Shaping a minibinder for a charged protein surface

How does a small protein grip a surface made mostly of loops and crowded with charge? This site on the bacterial molybdopterin synthase sulfur carrier subunit combines an acidic loop, several basic side chains and exposed leucines. Charged groups are comfortable in water, so a binder must offer good partners for any it buries.

Target sequence: MAEIWIPPKLQQLTGGNQQVQVEGTTVRRLINHLEAQFPGIKEYLIDEVEDDLIPGIAVIIDGEVSQLGMLEKVSENAEVHFLPAIGGGCLGQL

Starting binder, 87 residues: NRPARELLAFFEAARDNPELFSPEQKIAALREARDNFVDDETDRENAERTGRLVDALAAGDDPARLARAIRKSILLMIQILRRKLAQ

This is the structural model for those sequences.
Amino acid sequence: MAEIWIPPKLQQLTGGNQQVQVEGTTVRRLINHLEAQFPGIKEYLIDEVEDDLIPGIAVIIDGEVSQLGMLEKVSENAEVHFLPAIGGGCLGQL
Amino acid sequence: NRPARELLAFFEAARDNPELFSPEQKIAALREARDNFVDDETDRENAERTGRLVDALAAGDDPARLARAIRKSILLMIQILRRKLAQ
């Protein structure tokens, strides 16, 4: 399984867990399995119109930024991080 | 049909020079690569999915979305061909 590190703003959807173990051979499959375990999380990660990660979401796999995003292959026991959109304008005002 | 090394050179040139080739040239090359050099099940699923998206967008009237989808498909194919040539 891959170890998925959950962004702080999404941890309420994973029961407060900052990391979860998920099966999948691609980032797409990891996100789909993550959605099956924690309904509602996929909408924060995938732009369904573009069939890609939401703009400003990066995926880091074993310390490297993925250029392929959802298409990227994931090895067994990979460490996967999602970085949420960088535009924190409204939240930065609060 | 072009050898894998020639297709890889085409895709690297297309990636680095977005206006060098037409969308039609890029799509034709992507189909050729997909049909001849994609053997792995996961790579095939990815290539077929991105190919369907490109085909749907090519039939539409949103050239910016088409260009983004083609670019993603090219990046995928470069990885596939590099792995194949490293064998």

All structures and effects on binding described here are computed predictions, with no laboratory measurement behind them. Target residues are always identified as such, and all others belong to the binder.

The starting design engages mainly through helices 3 and 4. Asp40 and Asp43 pair with target Lys73, while Arg49, Arg65, Arg68 and Lys72 meet the target's acidic Glu50, Asp51 and Asp52. Thr50 and Leu76 rest against target Leu71. Each candidate is made from, and compared with, the incumbent, meaning the best design so far.

Problem: Do Asn46 to Ser, Arg49 to His and Leu53 to Arg make this a weaker binder?

Solution: No, a stronger one is predicted, and it becomes the incumbent. All three sit in helix 3. Leu53 only grazes the acidic loop, whereas Arg53 hydrogen-bonds to the backbone of target Val49 and Glu50. His49 trades a salt bridge with target Asp51 for a hydrogen bond and still leans on target Arg28, probably with less repulsion. Ser46 gives up a hydrogen bond to the backbone of target Leu71. The credit cannot be divided among them.

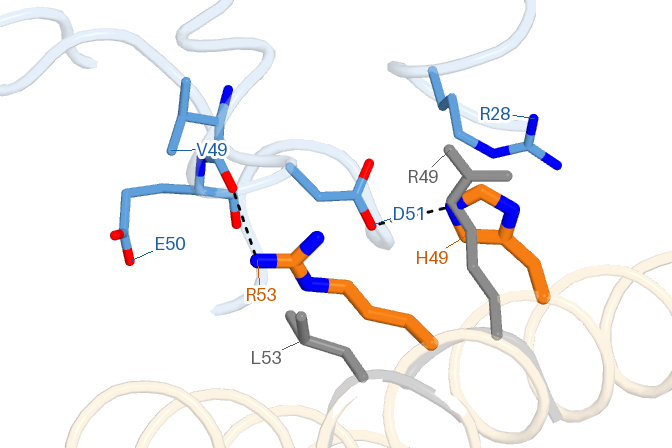
Arg49 to His and Leu53 to Arg, old side chains gray and new ones orange, with target Arg28, Val49, Glu50 and Asp51 in blue. Each close-up shows one of several predicted models, with close polar atoms joined by dashes; the description keeps to bonds found in a majority of the models.

Problem: Rate Arg53 to Gln, Arg65 to Lys and Leu75 to Phe: does the set help, hurt or stay neutral?

Solution: It hurts predicted binding badly, and the incumbent stays. Beforehand, Arg53 holds the acidic loop, Arg65 pairs with target Glu50, and Leu75 brushes target Leu68. The candidate has no reliable placement, so blaming the lost charge at position 53 is only an inference.

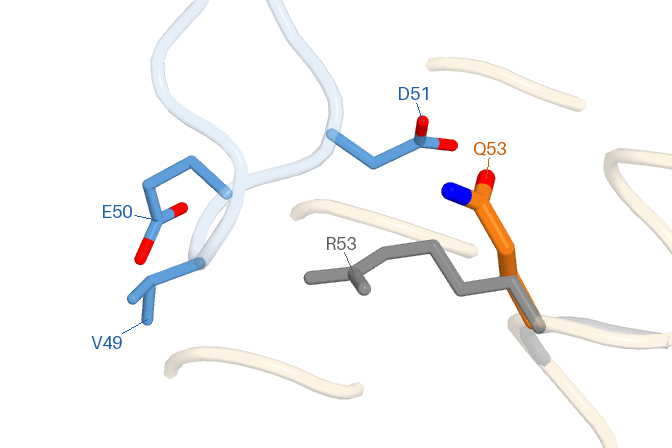
Arg53 to Gln, overlaid on the earlier pose, with target Val49, Glu50 and Asp51.

Problem: What would you expect from Glu6 to Ala alone?

Solution: Expect much weaker binding, so Glu6 stays. This helix 1 residue has no steady contact with the target, yet the candidate cannot be docked convincingly. The contacts do not explain the result.

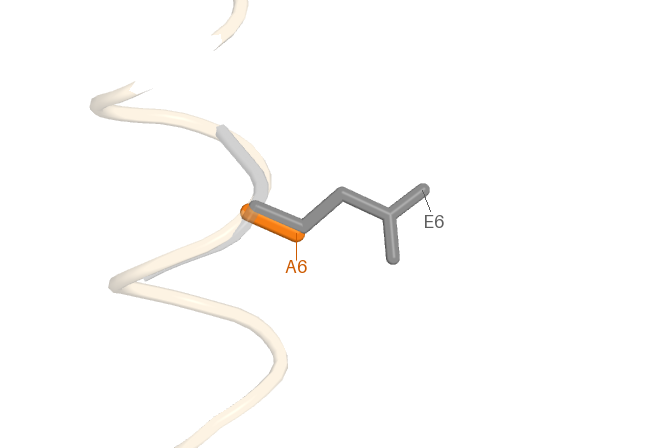
Glu6 to Ala, overlaid on the earlier pose, with no target residue near enough to draw.

Problem: Do Arg53 to Met and Lys72 to Glu weaken binding?

Solution: Yes, the prediction is far weaker, with no dependable pose, and both are dropped. In the incumbent, Lys72 on helix 4 pairs with target Asp52 and hydrogen-bonds to the backbone of target Glu50. Glutamate would face those acids with a like charge, and methionine cannot supply the hydrogen bonds of Arg53. Either could be responsible.

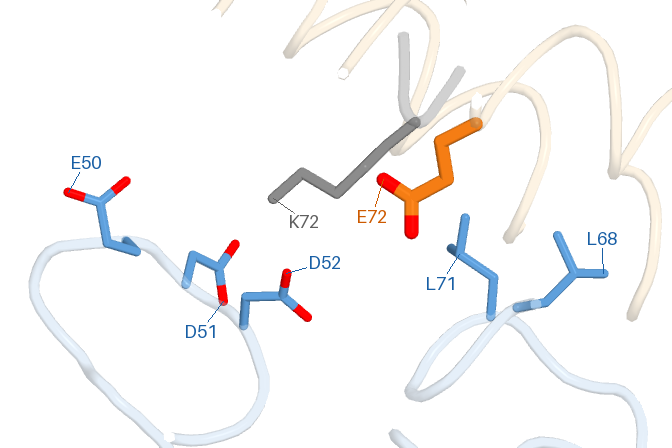
Lys72 to Glu, with target Glu50, Asp51, Asp52, Leu68 and Leu71.

Problem: Rate Arg65 to Leu with Gln79 to Val: helps, hurts or neutral?

Solution: It helps predicted binding, and both helix 4 substitutions carry forward. Leu65 lies against target Glu50 in place of a salt bridge. Val79 keeps contact with target Leu68 but loses a hydrogen bond to target Glu72, and Arg53 lets go of target Glu50. Exposed polar contacts often repay little of the cost of shedding water, which may make these expendable.

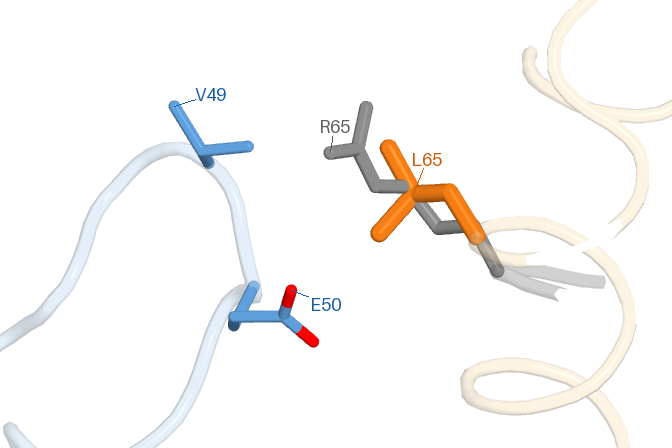
Arg65 to Leu, with target Val49 and Glu50.

Problem: What would you expect if Ala67 to Ser and Val79 to Ser were applied?

Solution: Expect stronger binding, making this the new incumbent. Position 67 in helix 4 has no steady target contact either way, and Ser79 only skims target Leu68, where valine packs. Elsewhere, Asp43 settles against target Lys73. These small shifts offer no clear explanation.

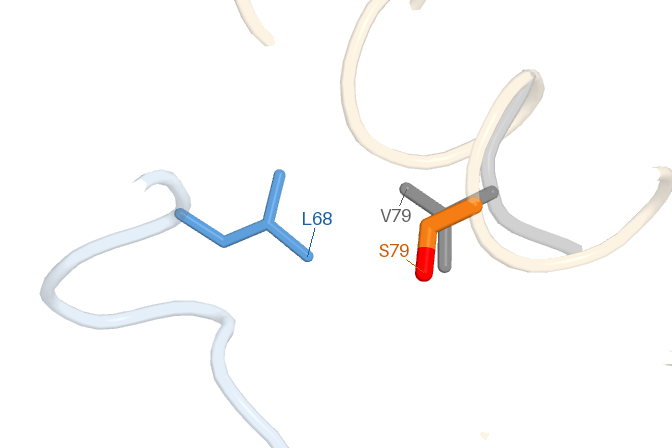
Val79 to Ser, with target Leu68.

Problem: Do Thr42 to His and His49 to Ala make a weaker binder?

Solution: Yes, a far weaker one is predicted, and it is set aside. Thr42 in helix 3 hydrogen-bonds to target Thr25 and nestles against target Lys73, while His49 links target Arg28 and Asp51. No trustworthy complex emerges, but histidine may fit poorly at position 42, and alanine is probably too short at 49.

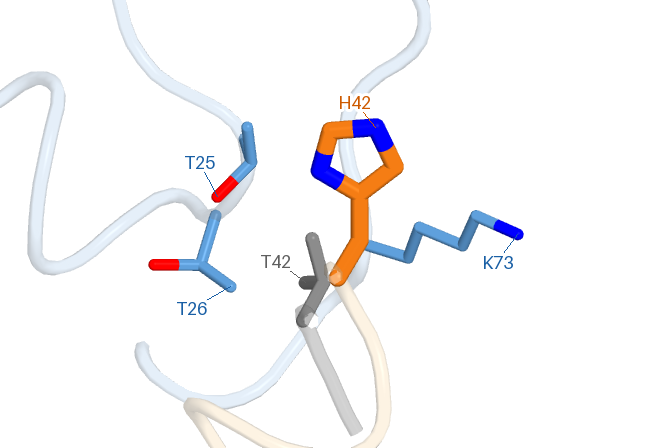
Thr42 to His, with target Thr25, Thr26 and Lys73.

Problem: Rate Thr42 to Asp, His49 to Ala and Pro63 to Glu: helpful, harmful or neutral?

Solution: Very harmful in the prediction, and none is kept. The binder's position becomes uncertain. Pro63 in helix 4 has no steady target contact to lose, so suspicion falls on replacing the hydrogen-bonding Thr42 and His49 again, although neither change is isolated.

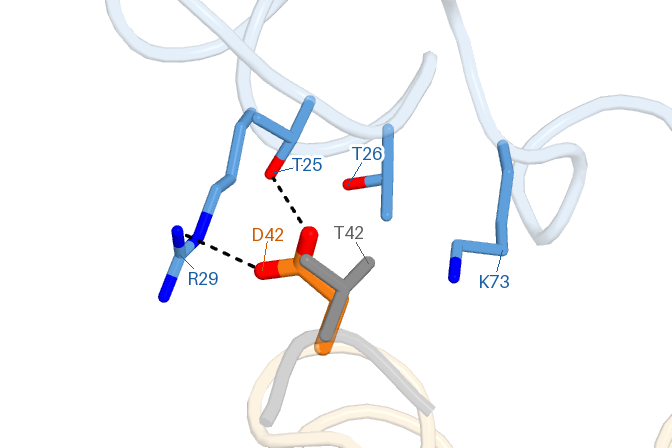
Thr42 to Asp, with target Thr25, Thr26, Arg29 and Lys73.

Problem: What would you expect from His49 to Arg, Val54 to Ile and Leu65 to Arg?

Solution: Expect much weaker binding, so the incumbent stands. The restored arginines regain their salt bridges, Arg49 with target Asp51 and Arg65 with target Glu50, while position 54 stays out of contact. However, Arg49 again puts positive charge beside target Arg28, a plausible penalty. Extra salt bridges do not guarantee a better design.

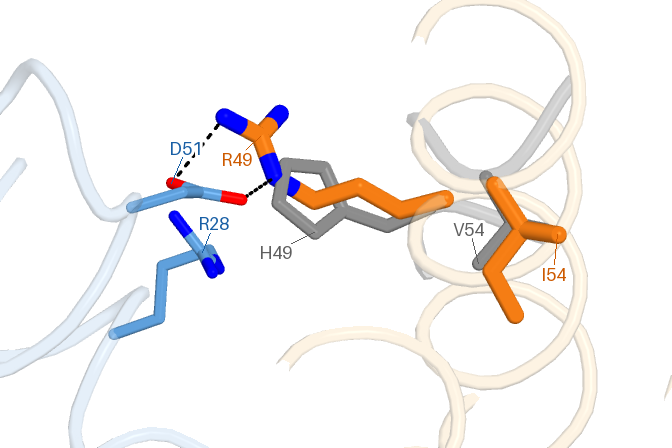
His49 to Arg and Val54 to Ile, with target Arg28 and Asp51.

Problem: Do Thr50 to Asn and Leu65 to Pro weaken binding?

Solution: Yes, modelled binding falls sharply, and both are discarded. Thr50 in helix 3 sits against target Leu71, which the more polar Asn50 hardly reaches. Pro65 loses the contact with target Glu50 and could also disturb helix 4. Lost packing at either site is a likely cause.

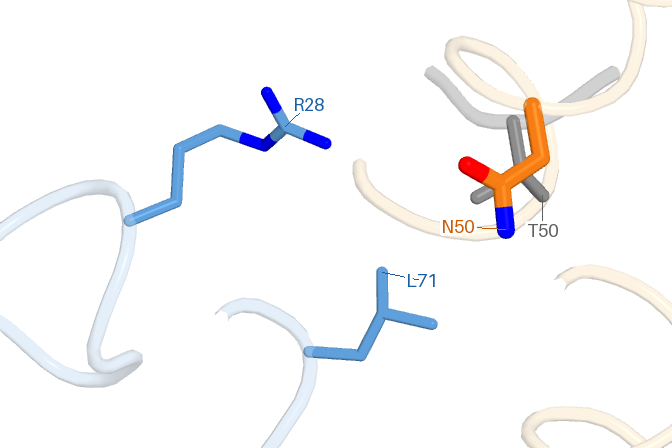
Thr50 to Asn, with target Arg28 and Leu71.

Problem: Rate Ser79 to Val with Arg83 to Lys: helps, hurts or neutral?

Solution: It hurts predicted binding, and the incumbent remains. Val79 restores packing against target Leu68, and Lys83, like arginine, leaves a positive charge near target Lys73. Serine again fares better than valine at position 79, but each comparison includes another substitution, and the contacts give no reason.

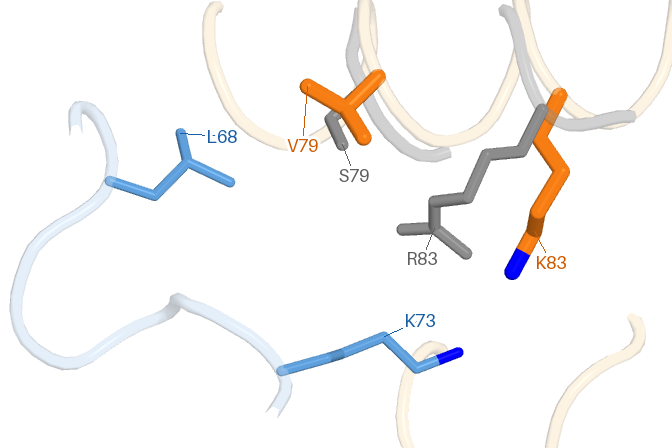
Arg83 to Lys and Ser79 to Val, with target Leu68 and Lys73.

Problem: What would you expect if His49 to Ala were combined with Leu65 to Arg?

Solution: Expect far weaker binding, so neither is adopted. Ala49 loses both target Arg28 and target Asp51. Arg65 regains its salt bridge with target Glu50, and Arg53 its hydrogen bond to that residue's backbone. Those gains may fail to offset the missing histidine, or Arg65 may itself be unfavorable.

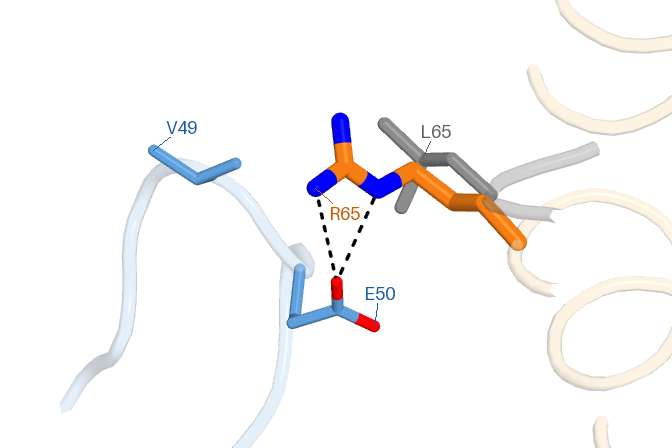
Leu65 to Arg, with target Val49 and Glu50.

Problem: Do Arg53 to Ala and Leu76 to Tyr make a weaker binder?

Solution: Yes, far weaker by prediction, with no settled binding mode, and the incumbent holds. Alanine cannot reproduce the hydrogen bond from Arg53 to the backbone of target Val49, or its packing against target Asp51. Leu76 lightly touches target Leu68 and Leu71, where a bulky tyrosine might also fit badly.

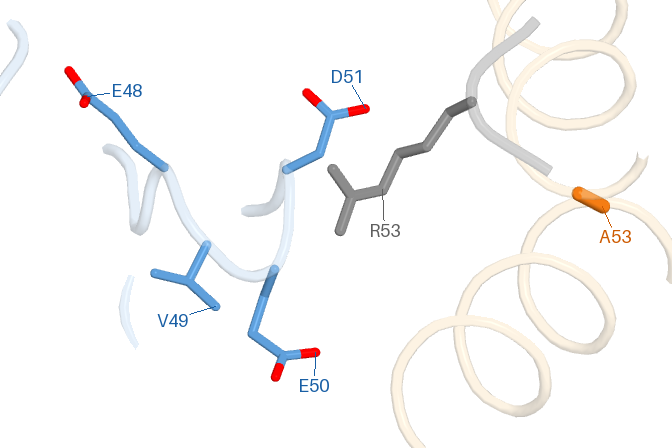
Arg53 to Ala, overlaid on the earlier pose, with target Glu48, Val49, Glu50 and Asp51.

Problem: Rate Arg53 to Lys with Lys72 to Arg: helps, hurts or neutral?

Solution: It greatly hurts computed binding and is not kept. Arg72 retains the lysine's contacts and adds a salt bridge with target Glu50. Lys53 still lies against target Asp51 but loses the hydrogen bond to target Val49. Since charge is conserved, side-chain shape and hydrogen-bond geometry probably matter at one or both positions.

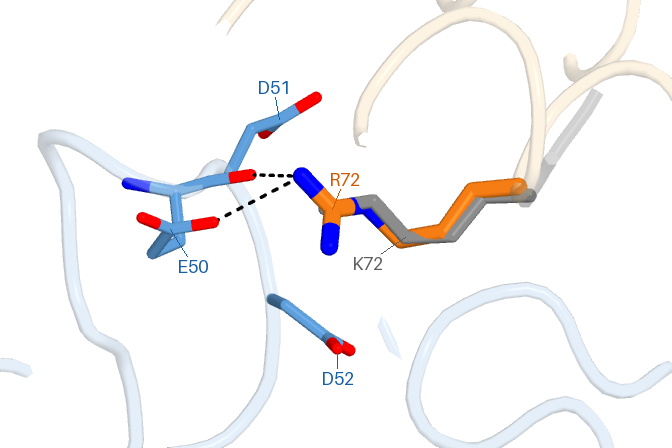
Lys72 to Arg, with target Glu50, Asp51 and Asp52.

Problem: What would you expect from Thr42 to Gln and Asp43 to Glu?

Solution: Expect much weaker binding, leaving the incumbent in place. Gln42 hydrogen-bonds to the backbone of target Thr25 and Val74, and Glu43 keeps the salt bridge with target Lys73 but no longer packs against it. Ser46 and Leu76 even gain contacts with the target's leucines. The contacts explain little, though longer side chains may cost more to immobilize.

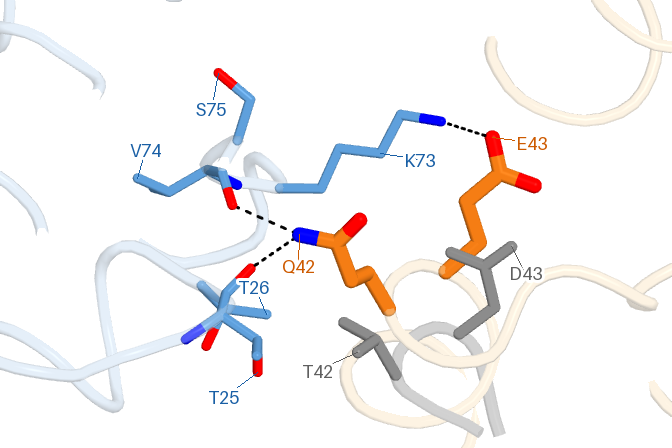
Thr42 to Gln and Asp43 to Glu, with target Thr25, Thr26, Lys73, Val74 and Ser75.

Problem: Do Asp43 to Gln and Arg68 to Phe weaken binding?

Solution: Yes, predicted binding is far weaker, and both are rejected. In the incumbent, Asp43 pairs with target Lys73 and Arg68 with target Glu50. The candidate finds no convincing orientation, plausibly because neutral side chains remove salt bridges on both the basic and acidic sides of the site.

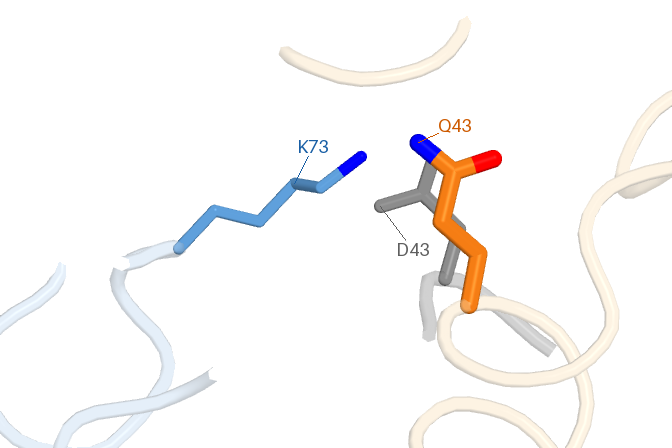
Asp43 to Gln, overlaid on the earlier pose, with target Lys73.

Problem: Rate Leu20 to Asp: helps, hurts or neutral?

Solution: It helps predicted binding and carries forward. Neither side chain at this loop position makes steady contact with the target, so the contacts do not account for the gain. Aspartate might suit the binder's own loop better.

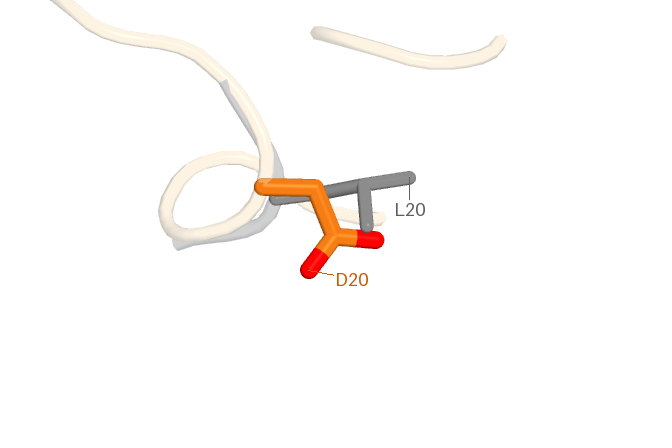
Leu20 to Asp, with no target residue near enough to draw.

This last candidate is the best overall, with a confidently modelled interface and far better predicted binding than the start. It carries Leu20 to Asp, Asn46 to Ser, Arg49 to His, Leu53 to Arg, Arg65 to Leu, Ala67 to Ser and Gln79 to Ser.

Final sequence: NRPARELLAFFEAARDNPEDFSPEQKIAALREARDNFVDDETDRESAEHTGRRVDALAAGDDPALLSRAIRKSILLMISILRRKLAQ

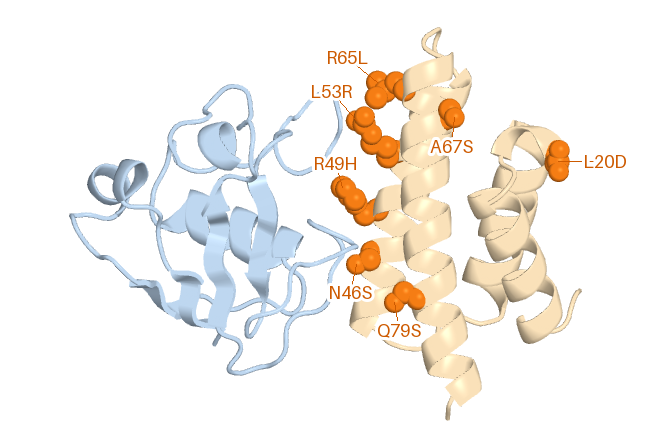
The whole final complex, target pale blue and binder pale orange, with side chains that differ from the start as orange spheres.

What does this target want from a binder? At its acidic loop, the predictions favor well-placed positive side chains: Arg53 reaching the backbone of target Val49, Arg68 pairing with target Glu50, and Lys72 with target Glu50 and Asp52. Nearby, they favor leucine at position 65 and histidine at 49, which can hydrogen-bond to target Asp51 without bringing a full positive charge to target Arg28. Around target Thr25 and Lys73, they favor short polar and acidic residues, Thr42 and Asp43, alongside the unvaried Asp40. Glu45 pairs with target Arg28, and Thr50 and Leu76 cover target Leu71.

The predictions disfavor designs that neutralize or reverse the charges at positions 43, 53, 68 and 72, replace His49, enlarge Thr42 and Asp43, or give up packing at 50 and 65. Even exchanging arginine and lysine can be costly. Most of this evidence comes from combined substitutions, so single-position preferences remain inferences, and positions 6 and 20 show that residues away from the interface can also shift predicted binding.